# Reshaping a minibinder for a Wolbachia repeat protein

A lysine sits in the helical middle of the binding site, offering both a greasy stalk to lean on and a charged tip for hydrogen bonds. It belongs to our target, a tetratricopeptide repeat protein from Wolbachia, which is paired here with a 65-residue minibinder.

Target sequence: MNGLLAIQEKHYGSDHFQIAIALINLGIVYGTSGDPQKQRELLEQALAIQEKHYEPNHFTVAIILKNLGGTYGDLGDSQKAKELFERALPIFEKHYDPDHLEVAKLLANLSITYGDLGNPQKAKELLEQASFILEKHHVHDYF

Starting binder: LHMTPATAATMAIAKAGARFFANLPVTPSDDTGIDDDDERDRKRLQERLLREFVRMYYNALKAAE

A model of the two together, with the target as the first chain:
């Protein structure tokens, strides 16, 4: 019985995982409609679901952390955005290669966050890393 | 940072652009691997714009030093 349940979760996800995905998607709709407060509420609910049912370094948790970091940035809470992006970054790096486009996006977000927090030297260092990945990715695509 | 009005405007634009394209939604459904030509072109344009705004923001940070 336990093996069948594990197979079902692997192929179809749990009901909780599907609810979290729906909350993320709905949060994106509110965010693009100019309501970052509602986006935050929905993403916090999705995060609570995933943290209850998955380990803290699970990649689906990291997806929510990135989106929520962006949302808190939109709301002007750069310290919270920093904490969320910094938690997401090592999970993204483990899931992708360190030179992956999604890692570059997270580095760019973190650089903006450090700039807003008054640390332009750290912002420049992170942005340099993001730029390097983006330039390398572009050259690879055309050769 | 020492900011002229022109440098401040450039940095704000670059930051906003980089932020926008770095935060385009990442959903599990977008990872199906099924792309048509229009979707592939859109992703390449989004990546190009992200690269350009990141470069612009980096250059603005350097100019403000």
């Amino acid at each position: 019985m336990n093996g069948l349940l594990a197979i079902q979760e692997k192929h179809y996800g749990s009901d909780h995982f599907q609810i979290a995905i729906a909350l993320i998607n709905l949060g994106i709709v509110y965010g693009t409609s100019g309501d970052p407060q509602k986006q935050r509420e929905l993403l916090e609910q999705a995060l609570a679901i995933q943290e209850k049912h998955y380990e803290p370094n699970h990649f689906t948790v990291a997806i929510i952390l990135k989106n929520l970091g962006g949302t808190y940035g939109d709301l002007g809470d750069s310290q919270k955005a920093k904490e969320l992006f910094e938690r997401a970054l090592p999970i993204f790096e483990k899931h992708y290669d360190p030179d992956h486009l999604e890692v570059a996006k997270l580095l760019a977000n973190l650089s903006i966050t450090y700039g807003d927090l008054g640390n332009p030297q750290k912002a420049k260092e992170l942005l340099e890393q993001a730029s390097f990945i983006l330039e390398k990715h572009h050259v690879h695509d055309y050769f | 940072l020492h900011m002229t009005p022109a440098t401040a405007a450039t940095m704000a634009i670059a930051k906003a652009g980089a932020r926008f394209f770095a935060n385009l939604p990442v959903t599990p459904s977008d990872d199906t691997g099924i792309d048509d030509d229009d979707e592939r072109d859109r992703k390449r344009l989004q990546e190009r714009l992200l690269r350009e705004f990141v470069r612009m923001y980096y250059n603005a940070l350097k100019a403000a030093e």

All structures and binding changes here are computed predictions, not laboratory observations. Each mutant is built on and compared with the reference, the best design so far, which is initially the starting binder. Mutations are always in the binder.

## 1. R19A and Y58W

The R19A/Y58W variant is predicted to bind far worse. In the binder's first helix, R19 forms a salt bridge with target D74 and hydrogen-bonds to the backbone of G70 and G73; alanine can do neither. In the third helix, W58 keeps tyrosine's packing but loses its hydrogen bond to target E128. Losing the arginine probably costs more, though this pair cannot separate the effects.

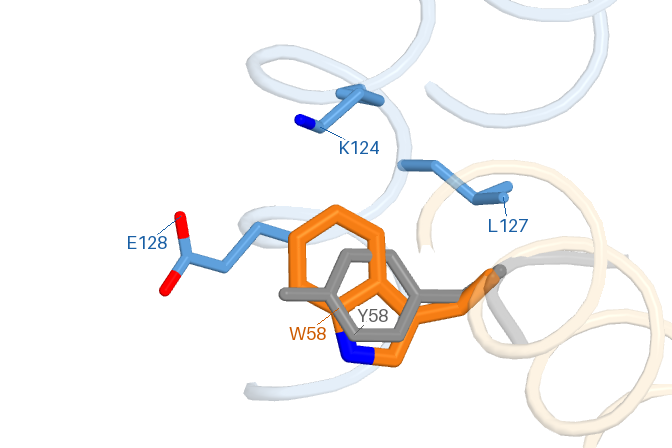
Y58W beside target K124, L127 and E128, with the old side chain gray, the new one orange and target residues blue. Here and below, any dashes link polar atoms that lie close in one sampled model; a bond that most other predictions lack is treated as absent in the text.

## 2. A18I and E47A

The computed binding call for A18I with E47A is a gain. In the first helix, A18 only grazes target I112, whereas isoleucine rests against both A108 and I112. E47A gives up a hydrogen bond to target H137 but removes a negative charge near D141. Better hydrophobic contact and less repulsion may both help, and binder R51 also gains a salt bridge to target E135. This mutant becomes the reference.

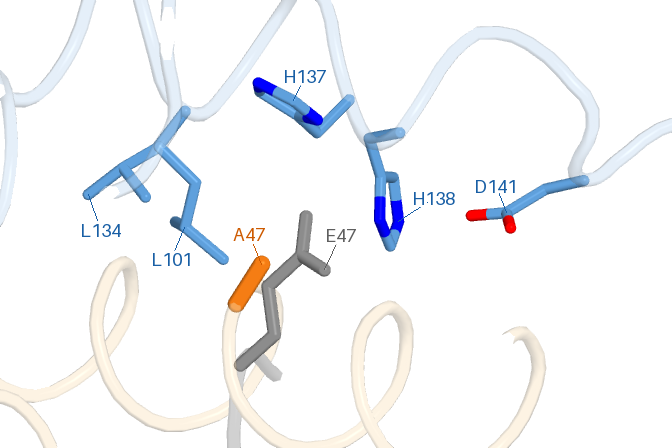
E47A among target L101, L134, H137 and D141.

## 3. P25L and L50E

The P25L/L50E form is expected to grip the target less tightly. Loop residue L25 adds contact with target N25 and I28, while nearby binder N23 loses its hydrogen bond to target N109. In the third helix, E50 still lies against target K105 and L134, but partly burying a charge in leucine's place is probably costly.

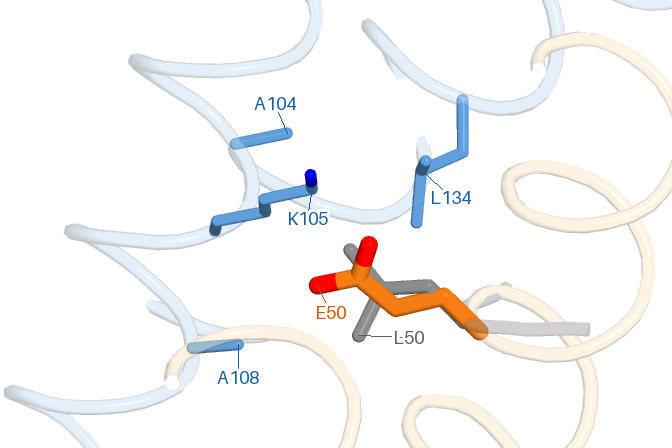
L50E facing target A104, K105, A108 and L134.

## 4. L50F and K62E

With L50F and K62E, the modelled interface binds about the same. Phenylalanine keeps leucine's partners and also reaches target A104 and A108, while E62 forms a salt bridge with target K124. Extra contacts evidently do not guarantee an advantage, and neither mutation is kept.

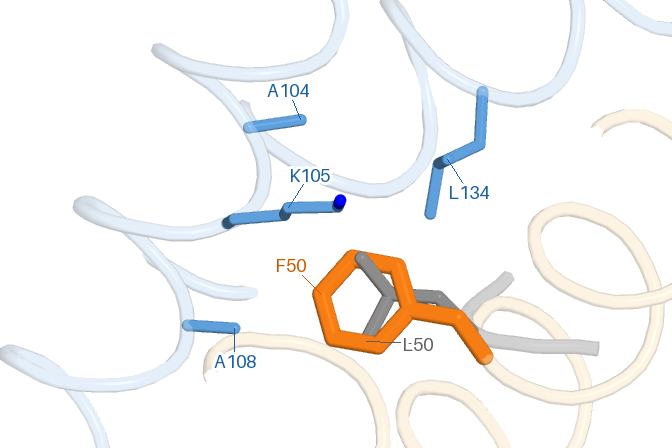
L50F against target A104, K105, A108 and L134.

## 5. K15F and P25V

For K15F with P25V, the prediction is a large loss of binding. In the reference, binder K15 lies along target I112 and pairs with D116, a salt bridge phenylalanine cannot make. However, the mutant cannot be placed reliably on the target, so its contacts are unknown and any explanation is tentative.

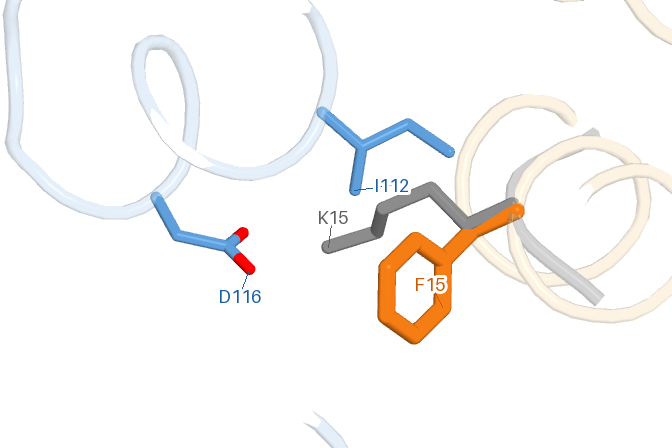
K15F with target I112 and D116.

## 6. F21L and A22N

The F21L/A22N binder is predicted to hold the target more tightly. At the end of the first helix, N22 keeps alanine's backbone hydrogen bond to target K66, adds one to that residue's backbone, and nestles against K66 and N109. The backbone of L21 bonds to target K105, which F21 only brushed. A closer polar fit may explain the gain, and both mutations enter the reference.

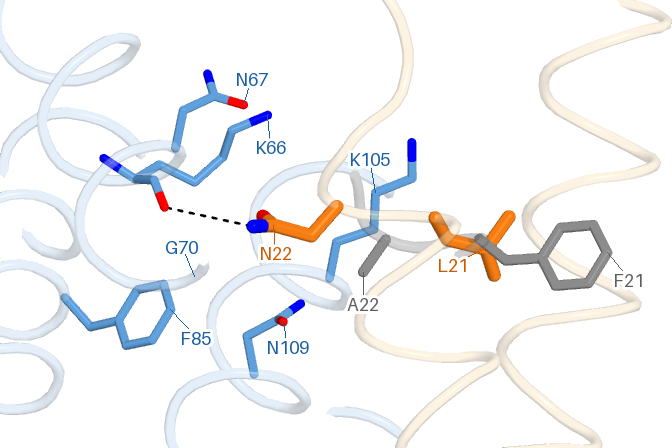
A22N and F21L near target K66, K105 and N109.

## 7. D30E and L61P

The D30E/L61P variant binds far worse in the model. In the second helix, E30 loses the backbone hydrogen bond that D30 makes to target Y96. P61 abandons leucine's contacts with target A123 and K124, and binder E65 loses its salt bridge to K124. Proline lacks the backbone hydrogen a helix needs, so it plausibly unsettles the end of the third helix.

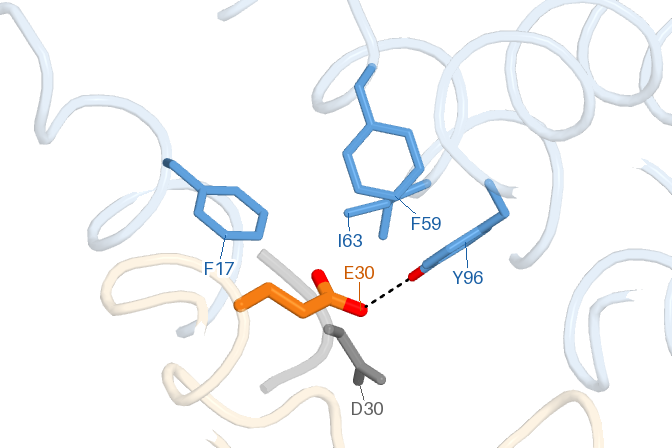
D30E near target F17, F59, I63 and Y96.

## 8. K15L and D31R

The predicted call for K15L with D31R is essentially no change in binding. L15 still covers target I112 but gives up the salt bridge to D116. R31 stays against target F17 and adds a backbone hydrogen bond to H95. Either the bridge is dispensable or the effects cancel, and the reference stands.

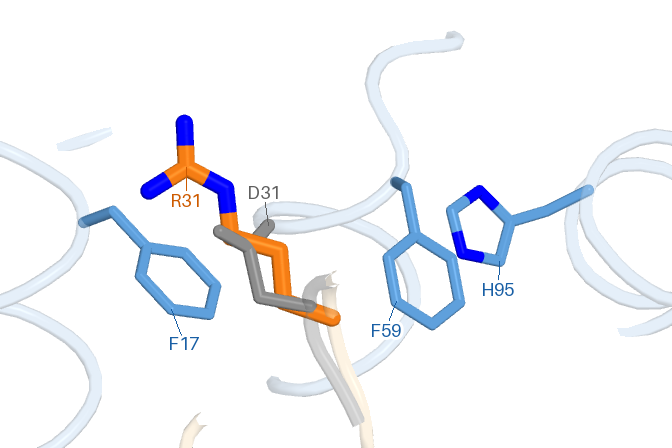
D31R beside target F17, F59 and H95.

## 9. D31G and Y58F

The D31G/Y58F form is computed to grip about as tightly as the reference. Glycine largely lets go of target F17. F58 preserves the packing against target K124, L127 and E128 without the hydrogen bond. Tyrosine's hydroxyl therefore seems to matter little, which supports suspecting R19A in the first mutant.

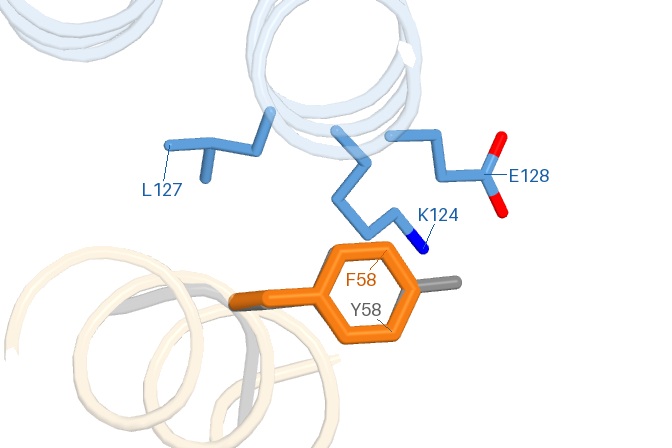
Y58F against target K124, L127 and E128.

## 10. Q46Y and L50Y

For the Q46Y/L50Y variant, predicted binding is far worse. Binder Q46 hydrogen-bonds to target K105, whereas Y46 finds no lasting partner. Y50 keeps target K105 and L134 but loses A104. Since phenylalanine was tolerated at position 50, the ring alone is an unlikely cause; the added hydroxyl or the loss at position 46 may be responsible.

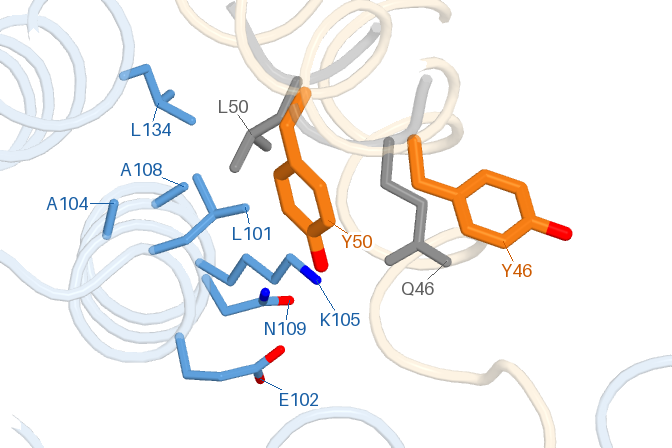
L50Y and Q46Y around target A104, K105 and L134.

## 11. D30I and R51F

The modelled verdict on D30I with R51F is little change in binding. I30 trades the backbone bond to target Y96 for hydrophobic contact with I63. In the third helix, F51 keeps target L134 and exchanges H138 for E135, V139 and H140. These look like even trades, and neither is carried forward.

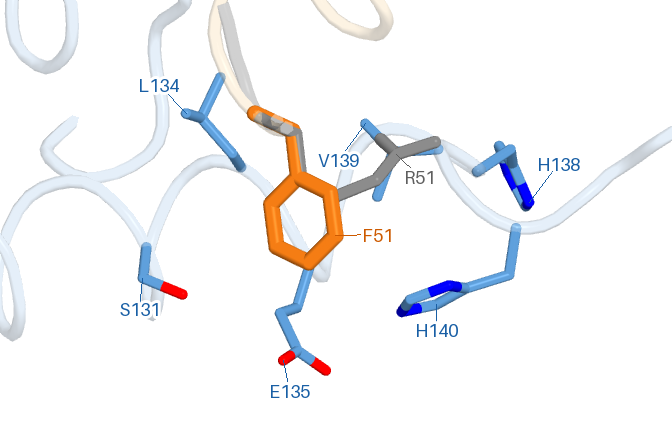
R51F among target L134, E135, H138, V139 and H140.

## 12. D30N and K43L

The D30N/K43L binder is expected to hold on about as firmly. L43 leans on target L101 as lysine did, suggesting that a hydrocarbon chain suffices there. N30 loses the bond to target Y96 and makes no stable contact. That tolerance points to proline as the main problem in mutant 7.

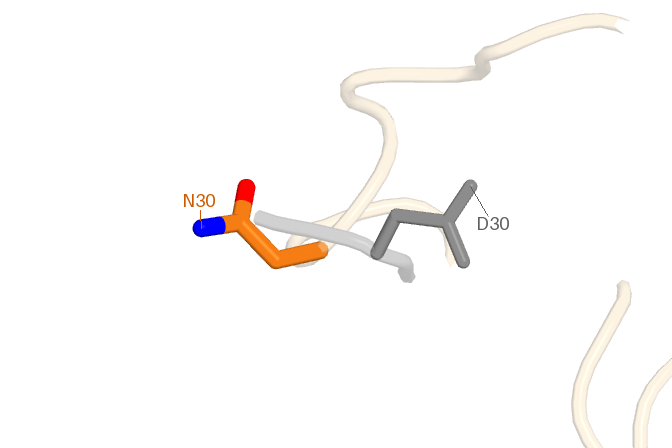
D30N, with the old binder laid onto the new pose and no target residue close enough to draw.

## 13. V54G and L61F

With V54G and L61F, the interface is predicted to bind worse. Glycine gives up valine's packing against target L127 and S131, and it generally destabilizes helices. F61 keeps target A123 and K124 and extends to G115 and P120. The gap at position 54 may outweigh that wider reach, although the ring could carry its own cost.

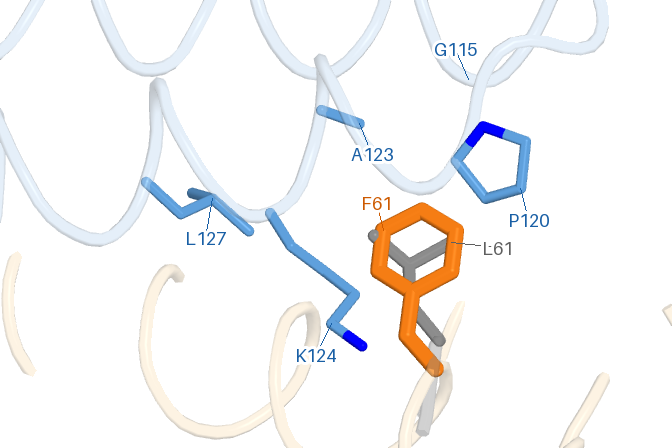
L61F beside target G115, P120, A123 and K124.

## 14. R44E and V54I

The computed call for R44E with V54I is roughly unchanged binding. E44 loses arginine's salt bridge to target D141. I54 retains target L127 and swaps S131 for A108 and A130. Added hydrophobic contact may offset the lost charge pair, or both effects may be small.

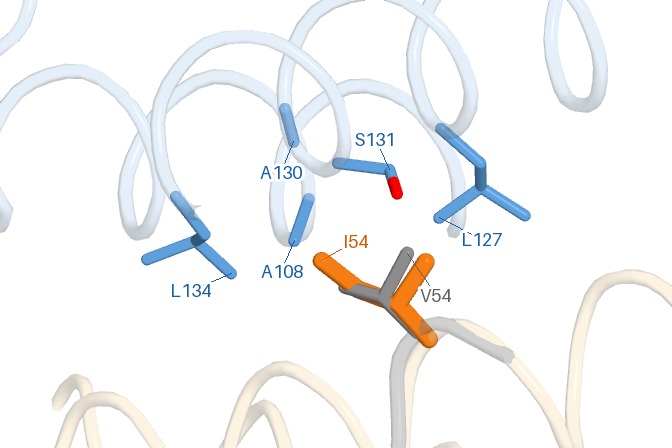
V54I among target A108, L127, A130 and S131.

## 15. K15E and I18L

The K15E/I18L form grips less tightly in the model. E15 still touches target I112 but places a negative charge beside D116. L18 keeps target A108 and I112 and now meets N109 through a backbone hydrogen bond. Because uncharged leucine was tolerated at position 15, repulsion seems a likelier cause than the missing salt bridge alone.

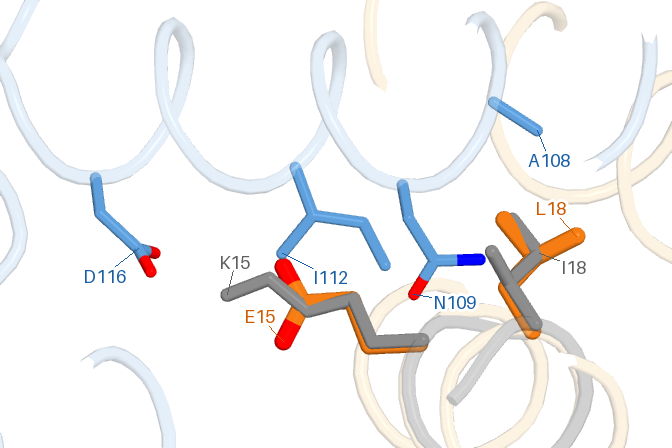
I18L and K15E facing target A108, N109, I112 and D116.

## 16. I13K and D31L

The I13K/D31L variant is predicted to bind better. Position 13 has no persistent target contact before or after. In the second helix, L31 covers target I21 as well as F17, replacing a charge with a side chain suited to this greasy patch. Arginine and glycine brought no gain in their pairings, so hydrophobic packing is the likely benefit. Both mutations join the reference.

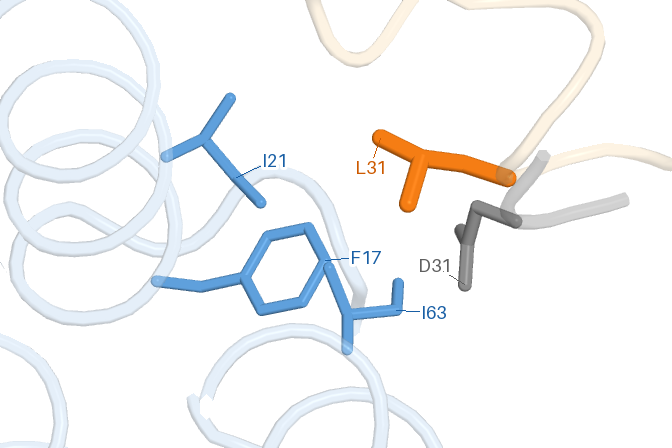
D31L beside target F17, I21 and I63.

## 17. R51S and V54M

For R51S with V54M, the expected result is no real change in binding. S51 gives up the salt bridge to target E135 and hydrogen-bonds to H140. Flexible M54 spreads from target L127 onto A108, A130, S131, L134 and F143, perhaps making up for the lost arginine. The reference is retained.

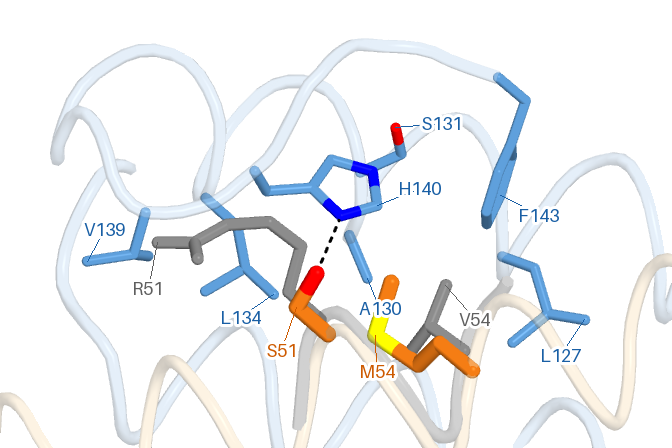
V54M and R51S near target L127, L134, H140 and F143.

## 18. L24Y and L61Q

The L24Y/L61Q binder is predicted to hold the target less tightly. Loop position 24 stays at the fringe, while polar Q61 only skims target A123 and K124, where leucine sat snugly. Binder R19 and R44 also lose their salt bridges to target D74 and D141, so the cause may extend beyond position 61. Neither mutation is kept.

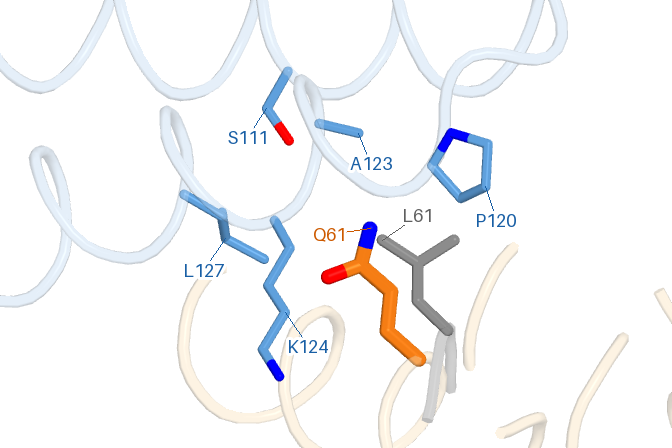
L61Q near target S111, A123, K124 and L127.

## The resulting design

The best design overall is mutant 16, which carries I13K, A18I, F21L, A22N, D31L and E47A. It is predicted to bind far better than the start, with a confidently modelled interface.

Final binder: LHMTPATAATMAKAKAGIRFLNNLPVTPSDLTGIDDDDERDRKRLQARLLREFVRMYYNALKAAE

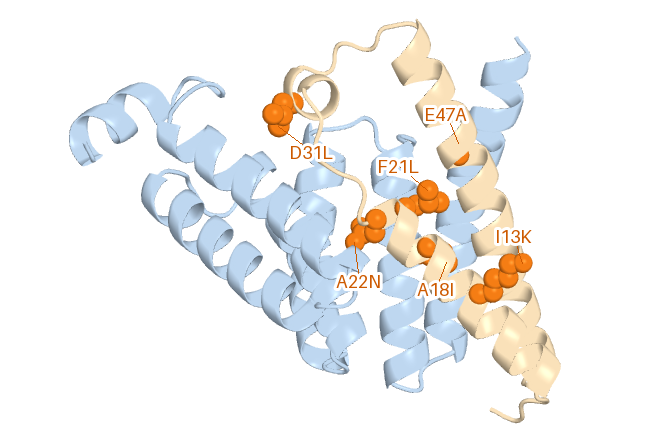
The final complex, with the target pale blue, the binder pale orange and side chains that differ from the start as orange spheres.

## What this target wants

Because the mutations come in pairs, preferences at single positions are inferences. In the binder's first helix, the predictions favor isoleucine at 18 against target A108 and I112, arginine at 19 reaching D74, and leucine at 21 with asparagine at 22 for hydrogen bonds to K105 and K66. In the second helix, they favor leucine at 31 over target F17 and I21.

Along the third helix, they favor nonpolar side chains at 50, 54 and 61 and an aromatic ring at 58, covering target K105, L134, L127 and K124. A small neutral residue suits 47, while 30, 43, 44 and 51 appear more forgiving.

The predictions argue against acidic residues at 15 and 47, near target D116 and D141, and against stripping the arginine from 19. They also disfavor glutamate at 50, paired tyrosines at 46 and 50, glycine at 54, and proline or glutamine at 61.